A nanobody against the Cas1 endonuclease

The starting design is a nanobody modelled against the CRISPR-associated endonuclease Cas1 of Primorskyibacter sedentarius, or possibly one domain of it. It lies across target helices and their neighbouring loops, using all three CDRs and part of its framework. All structures and binding outcomes here are computed predictions, not measurements.

Target sequence: MVADLPNQALNHAASAVEAAAAIAVCARATIPQLGFIHEDPGQSFAHDVADLYRDSITIPCAFRAAKHVTERPADNVERMTRRLTGTALAKEKVIPEMIERIKAIIEGRD

Starting design: QVQLVESGGGLVQAGGSLRLSCAASGSISSAPLAGWYRQAPGKQRELVAAILSDGSTFYADSVKGRFTLSRDNAKNTVYLQMNSLKPEDTAVYYCNVYLSRHYWGQGTQVTVSS

Folding the sequences together gives this model.
């Protein structure tokens, strides 16, 4: 439905950014100066990391995708959102930045 | 804004134990990170132990196996059980919670005599 299109795009963009965050969280295991013992991780921390990018990546990409599909209804909102979000993630080098932010958070640095 | 109050520090003989407590003024159950850091004179502040929102725990290599971090969400409190204490554990211990930024307690002194 056209009225629900922005919400669909938000869900797809959030999922893409969360997938990026999951990769970054896995990469944190290579931080060499920290001892590491953990329970089996849930998705809560990856979700927290992804939320740092809600205003800069998730929302803008979702609205851009929703606008595109509104103007071109034959296009798939999920595919368009993934493409726009993936492009923004690569352009802004988000996964490397997430890894550094996770390291800074753990080390107590802002 | 979150305020953090540490307690439980003091003087203890090597091989002894202490339990540090950190009471938060608000909910910390959703905090991406909560934990303890320490700073000895002339050294930079270092991570001691942290727990992430997913329940994962981190320990510095120097305290692994001796210190245990735990969290009581109902009391908004984080605990650090310190066993088999060594003189090199002497430092000011700071509680920390990350909620968009790091919030720090004022610190509690732990002194381990030989």
């Amino acid at each position: 439905m056209v009225a629900d299109l922005p919400n669909q795009a938000l869900n797809h963009a959030a999922s893409a950014v969360e997938a990026a965050a999951a990769i970054a969280v896995c990469a944190r295991a290579t931080i060499p100066q920290l001892g590491f013992i953990h329970e089996d991780p849930g998705q809560s921390f990856a979700h927290d990391v992804a939320d740092l990018y809600r205003d800069s990546i998730t929302i803008p990409c979702a609205f851009r995708a929703a606008k595109h599909v509104t103007e071109r209804p034959a296009d798939n909102v999920e595919r368009m959102t993934r493409r726009l979000t993936g492009t923004a993630l690569a352009k802004e080098k988000v996964i490397p930045e997430m890894i550094e932010r996770i390291k800074a958070i753990i080390e107590g640095r802002d | 804004q979150v305020q953090l109050v540490e307690s439980g520090g003091g003087l203890v003989q090597a091989g002894g134990s202490l339990r540090l407590s950190c009471a938060a003024s608000g909910s910390i159950s959703s905090a991406p990170l909560a934990g303890w850091y320490r700073q000895a004179p002339g050294k930079q502040r270092e991570l001691v132990a942290a727990i992430l929102s997913d329940g994962s725990t981190f320990y510095a290599d120097s305290v692994k196996g001796r210190f245990t971090l735990s969290r009581d969400n109902a009391k908004n409190t984080v605990y650090l059980q310190m066993n088999s204490l060594k003189p090199e554990d002497t430092a000011v211990y700071y509680c920390n919670v990350y909620l968009s930024r790091h919030y720090w307690g004022q610190g509690t002194q732990v002194t381990v005599s030989s």

Numbering is sequential along each chain and follows no antibody scheme. Binder P32 and L52 rest on target F45, while binder S53 hydrogen-bonds to target D48. Binder L33, Y37, Y98, H102 and W104 gather around the target's end, from I105 to D110. Each step edits the best binder so far, called the incumbent.

Step 1 is L33F+G55N+Y59N. Binder L33 lies against target I105 and I106, G55 grazes target E39, and Y59 meets target I37. Evaluated for its effect on binding, the set is predicted to be unfavorable. No reliable pose emerges, so contacts cannot explain the loss, and the starting design stays.

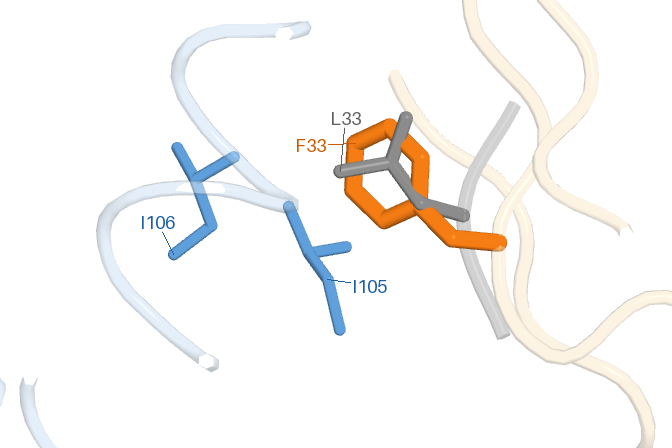
L33F beside target I105 and I106, with the old side chain gray, the new one orange and target residues blue. Throughout, dashed lines are the polar contacts of just the one model drawn; the description keeps to bonds found in a majority of the models.

Step 2 is F58K+Y98W. Binder F58 covers target L34, F36 and I106, and Y98 touches target I105. Predicted affinity is higher than the incumbent's, and both edits are carried forward. K58 only brushes target I106, but W98 spans target L52 and I105, and the backbone of binder D54 gains a hydrogen bond to target S44. The larger ring's reach may help, though neither edit is tested alone.

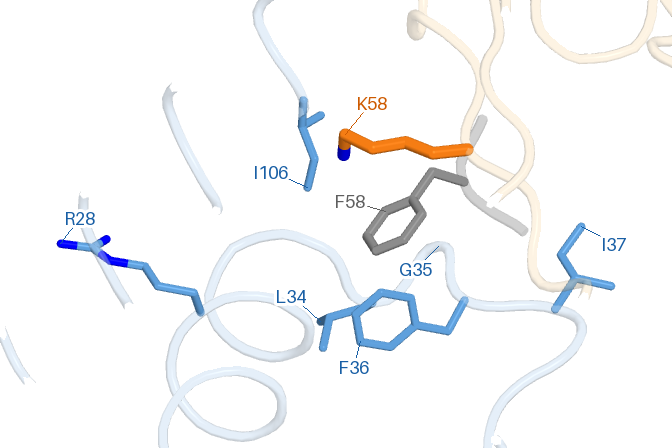
F58K near target L34, F36 and I106.

Step 3 is D54N+W98Y. Binder D54 contacts target G42, S44 and F45, while W98 spans target L52 and I105. Set against the incumbent, the variant is modelled as a roughly equivalent binder, and it is not adopted. In a shifted pose, N54 hydrogen-bonds to target D40 and the backbone of P41, while Y98 gives up target L52. The gains and losses plausibly cancel.

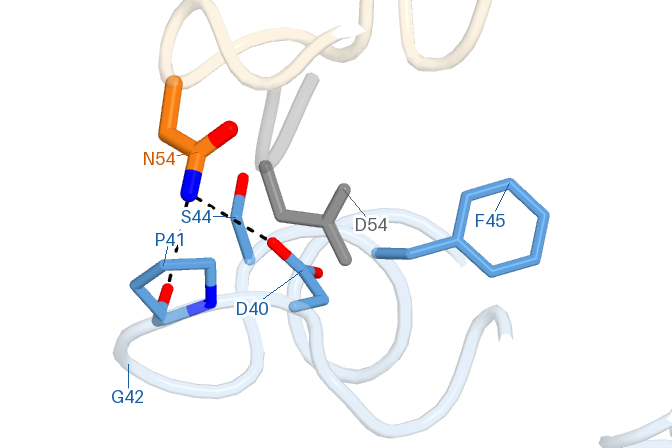
D54N with target D40, P41, S44 and F45.

Step 4 is S53A+T57I+W98Y. Binder S53 hydrogen-bonds to target S44, F45 and D48, T57 has no lasting contact, and W98 lies on target L52 and I105. Applied to this binder, the edits are predicted to be detrimental to binding. A53 merely grazes target S44, I57 brushes target H38, and Y98 keeps only target I105. Alanine has no hydroxyl, and CDR2 probably suffers from losing hydrogen bonds without gaining replacements.

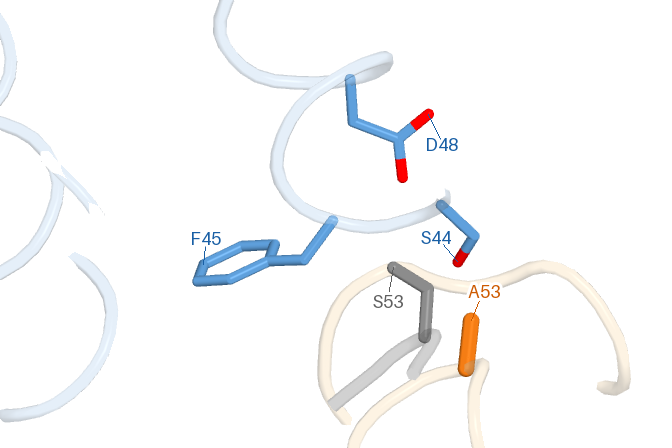
S53A facing target S44, F45 and D48.

Step 5 is P32A+L52Y+S53E. All three original residues contact target F45, and P32 and S53 also reach target D48. The computed call on binding is unfavorable. A32 keeps only target F45, Y52 leaves that ring, and E53 hydrogen-bonds to target S44. Thinner cover over the target's phenylalanine is one likely cost, and an added carboxylate near acidic residues may be another.

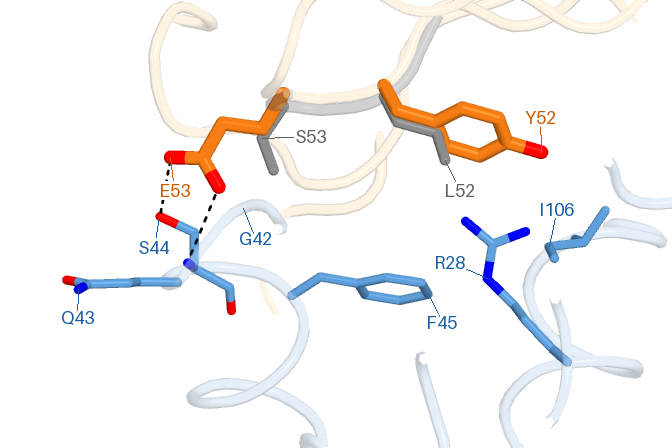
S53E and L52Y near target R28, S44, F45 and I106, with the old binder laid onto the new pose.

Step 6 is P32K+H102N. Binder P32 sits on target F45 and D48, while H102 lies along target I105, G108 and R109 and hydrogen-bonds to the R109 backbone. Expected affinity is far lower than the incumbent's. The variant cannot be placed with confidence, so a charge beside an aromatic patch and the loss of the histidine ring remain only possible causes.

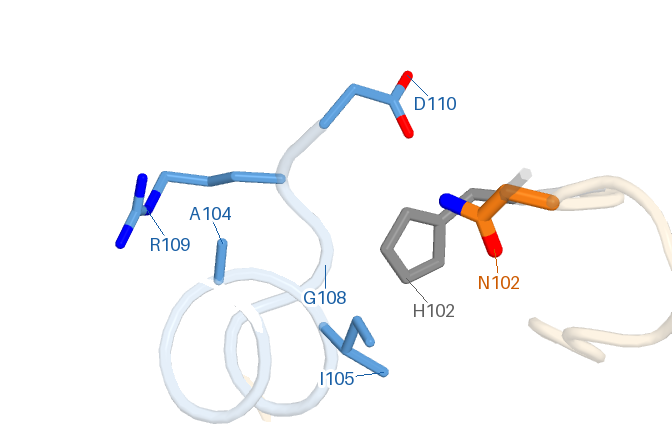
H102N near target I105, G108 and R109, with the variant laid onto the earlier design's pose.

Step 7 is S30D+L33V+L52K. Binder S30 skims target D48, L33 meets target I105 and I106, and binder L52 rests on target F45. Beside the incumbent, this variant is predicted to be a much weaker binder. It has no dependable pose, but shortening one leucine and replacing another with lysine could erode both hydrophobic contacts.

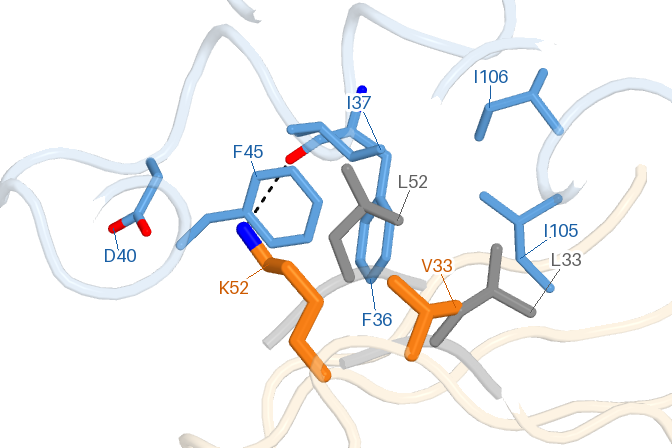
L52K and L33V with target F45, I105 and I106.

Step 8 is L33I+S53E+S56T. Binder L33 touches target I105 and I106, S53 bonds to target S44, F45 and D48, and S56 leans on target H38. These edits are predicted to harm binding. I33 moves to target F45, T56 meets target F36, and E53 bonds to target S44 and F45 but not D48. Leaving the target's isoleucine pair may cost more than the new contacts return.

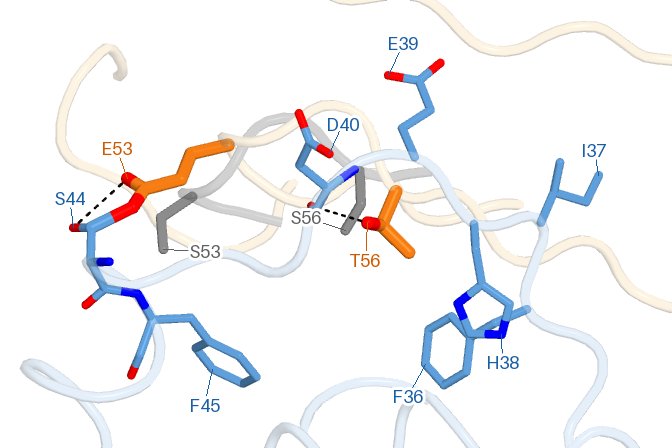
S53E and S56T along target F36, H38, S44 and F45.

Step 9 is S30N+S56D+H102K. Binder S30 lightly touches target D48, S56 meets target H38, and H102 fits against target I105, G108 and R109. The prediction for binding is strongly unfavorable. No trustworthy pose shows why, although a flexible lysine may be a poor substitute for a flat ring beside the target's arginine.

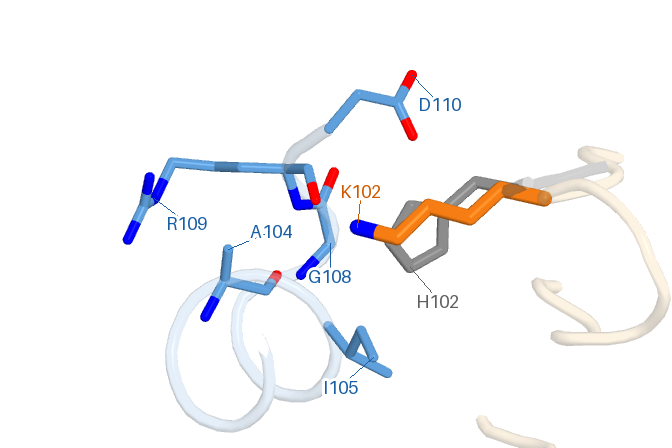
H102K beside target I105, G108 and R109, with the variant laid onto the earlier design's pose.

Step 10 is D54N+S56G+W98Y. Binder D54 contacts target G42, S44 and F45, S56 touches target H38, and W98 covers target L52 and I105. Modelled affinity falls far below the incumbent's, and the pose is uncertain. Since the other two edits were together neutral in step 3, S56G is implicated in this setting. Glycine removes a hydroxyl and may leave the loop too flexible.

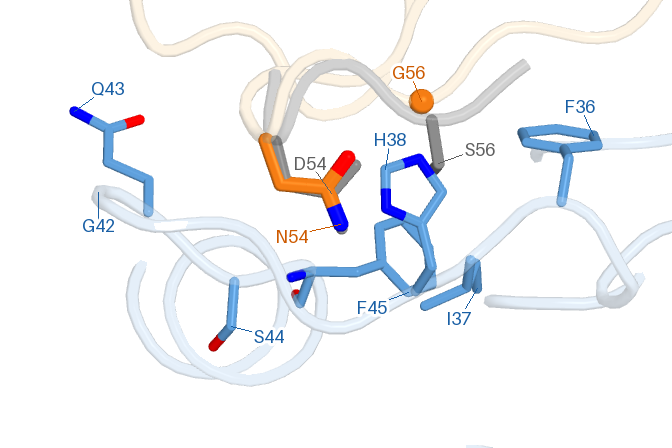
D54N and S56G near target H38, G42, S44 and F45.

Step 11 is P32L+W98Y+S100R. Binder P32 rests on target F45 and D48, W98 on target L52 and I105, and S100 has no stable partner. Set against the incumbent, the variant is predicted to be a stronger binder, and it takes over. L32 keeps proline's contacts and adds target V49 and L52, while Y98 retains both of tryptophan's partners. R100 touches target L52 and hydrogen-bonds to the backbone of target D51. Fuller nonpolar packing and a cation near this acidic helix may both contribute.

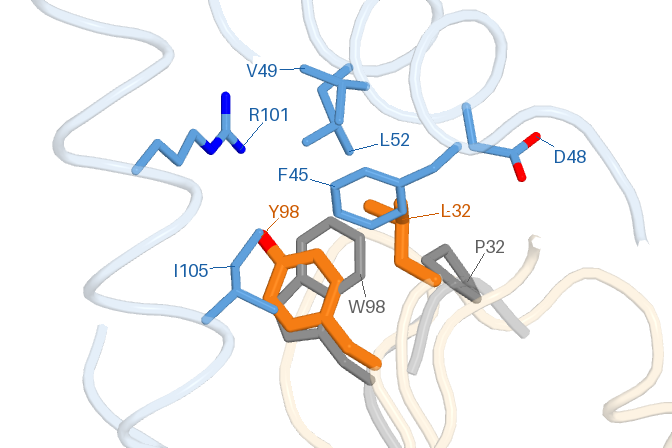
P32L and W98Y against target F45, D48, V49, L52 and I105.

Step 12 is S53A+D54N+T57I. Binder S53 now hydrogen-bonds only to target D48, D54 touches target H38 and F45, and T57 grazes target F36 and I37. Applied to this binder, the edits are predicted to benefit binding, and all are kept. A53 and I57 make only slight contact, but N54 lies against target Q43 and F45, and both it and binder S56 bond to the backbone of target H38. Unlike in step 4, the loop gains new anchors, which may explain why S53A and T57I are tolerated here.

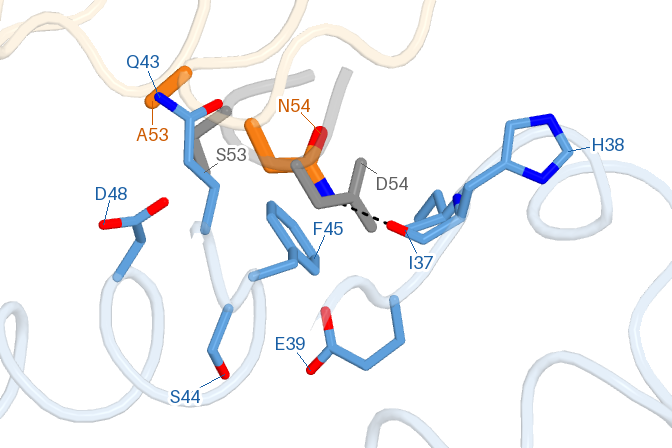
D54N and S53A with target H38, Q43, F45 and D48.

Step 13 is L32D+L52I+G55I. Binder L32 contacts target F45, D48 and I105, binder L52 covers target F36, I37 and F45, and G55 has no regular partner. Predicted affinity is far lower than the incumbent's. The pose shifts, with I52 on target F45 and I106, I55 on target P41, and binder N54 stripped of its former contacts. D32 lies close to target D48, so repulsion between carboxylates probably contributes.

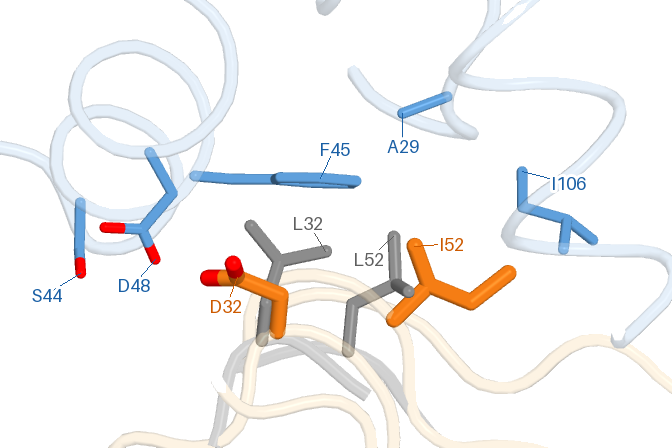
L32D and L52I near target F45, D48 and I106, with the old binder laid onto the new pose.

Step 14 is L32H+S56I. Binder L32 sits among target F45, D48 and I105, while S56 touches target F36 and bonds to the H38 backbone. The variant is modelled as a much weaker binder than the incumbent. H32 gains a hydrogen bond to target D48, but the pose moves, I56 only skims target I31, and both bonds to target H38 vanish. One new polar contact apparently cannot repay the disturbance to CDR2.

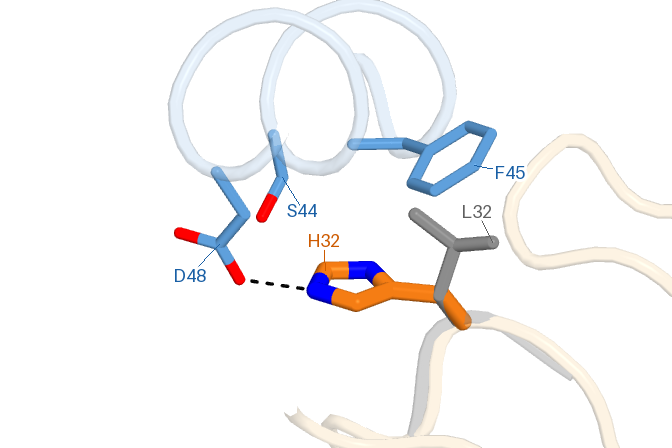
L32H beside target F45 and D48, with the old binder laid onto the new pose.

Step 15 is L33W+N54S+H102N. Binder L33 meets target I105 and I106, N54 engages target H38, Q43 and F45, and H102 lines target I105, G108 and R109. The combination is predicted to be highly detrimental to binding. Without a credible pose the cause is unresolved, though tryptophan may be too bulky and the smaller residues too short.

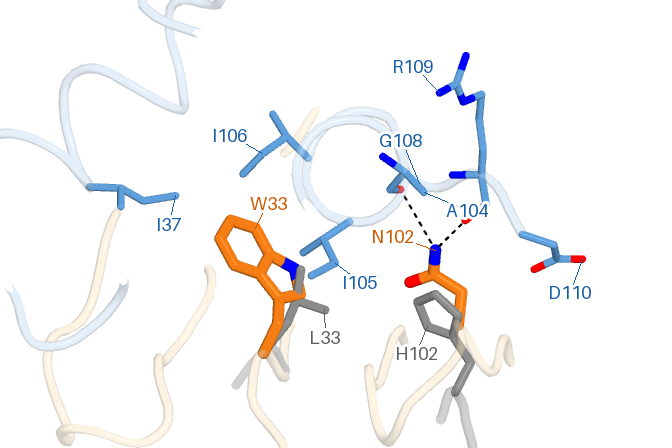
H102N and L33W near target I105, I106, G108 and R109.

Step 16 is S56I+K58W. Both original residues touch target F36, and S56 also bonds to the backbone of target H38. Evaluated for binding, the pair draws a strongly unfavorable prediction. W58 contacts target Q33 and bonds to its backbone, but I56 finds no lasting partner, and binder L52 loses target F36 and I37. As in step 14, isoleucine cannot supply serine's hydroxyl, which may loosen the loop.

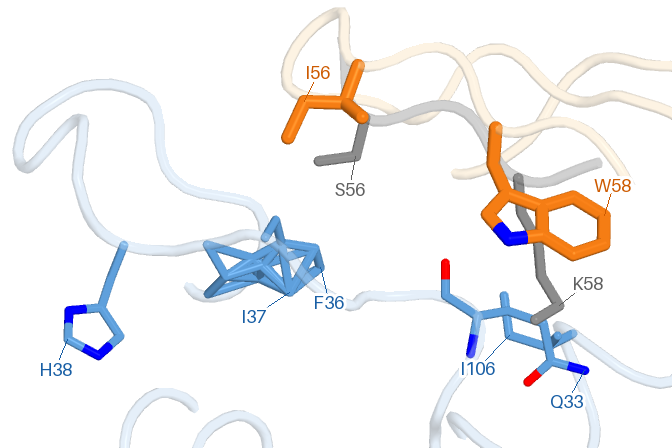
S56I and K58W with target Q33, F36, I37 and H38.

Step 17 is L32I+S56T+I57L. Binder L32 touches target F45, D48 and I105, S56 holds target F36 and H38, and I57 brushes target F36. Computed affinity is lower than the incumbent's. I32 keeps leucine's partners and adds target L52, but T56 loses the hydrogen bond and L57 makes no consistent contact. Threonine's extra methyl may hinder placement of its hydroxyl, though the edits are not separated.

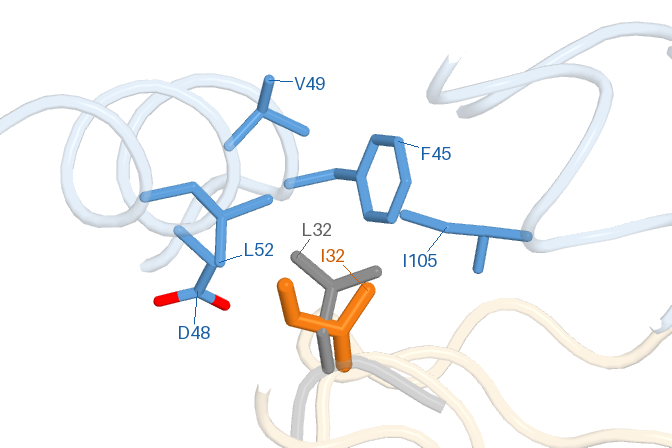
L32I among target F45, D48, L52 and I105.

Step 18 is L32F+A53V+N54K. Binder L32 rests on target F45, D48 and I105, A53 grazes target Q43 and D48, and N54 engages target H38, Q43 and F45. Set against the incumbent, the variant is expected to bind far more weakly. F32 adds target V49 and L52, V53 meets target D48, and K54 forms a salt bridge with target D51. However, the pose shifts and binder L33 leaves target I105 and I106, suggesting that local gains come at the expense of the overall fit.

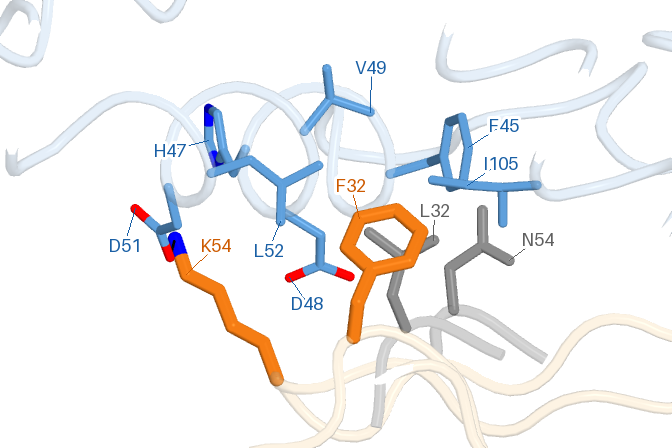
L32F and N54K near target F45, D48, V49, D51 and L52.

The best design is the incumbent from step 12, which carries P32L+S53A+D54N+T57I+F58K+S100R, with position 98 back to tyrosine. It is predicted to bind far better than the start, and its interface is modelled with moderate confidence.

Final design: QVQLVESGGGLVQAGGSLRLSCAASGSISSALLAGWYRQAPGKQRELVAAILANGSIKYADSVKGRFTLSRDNAKNTVYLQMNSLKPEDTAVYYCNVYLRRHYWGQGTQVTVSS

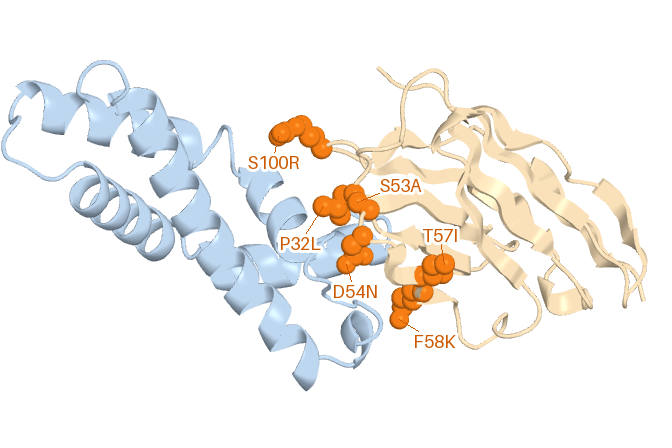
The whole final complex, with the target pale blue, the binder pale orange and side chains that differ from the start as orange spheres.

The predictions favor a binder that covers the target's nonpolar residues with leucines: position 32 on target F45 and I105, position 33 on target I105 and I106, and position 52 on target F36, I37 and F45. Around this core they favor neutral hydrogen-bonding side chains, with binder N54 and S56 holding the backbone of target H38, and binder Y37 and H102 holding the backbone of target I106 and R109. In the final model, binder Y98 bonds to target R101, and binder R100 forms a salt bridge with target D51.

The predictions disfavor acidic side chains near target D48, charged or bulky replacements for the core leucines, and the loss of binder S56 or H102. Because the edits come in groups, these are patterns more than proofs about single residues. Across them, a new contact seldom appears to pay when it displaces the core packing or the backbone hydrogen bonds around it.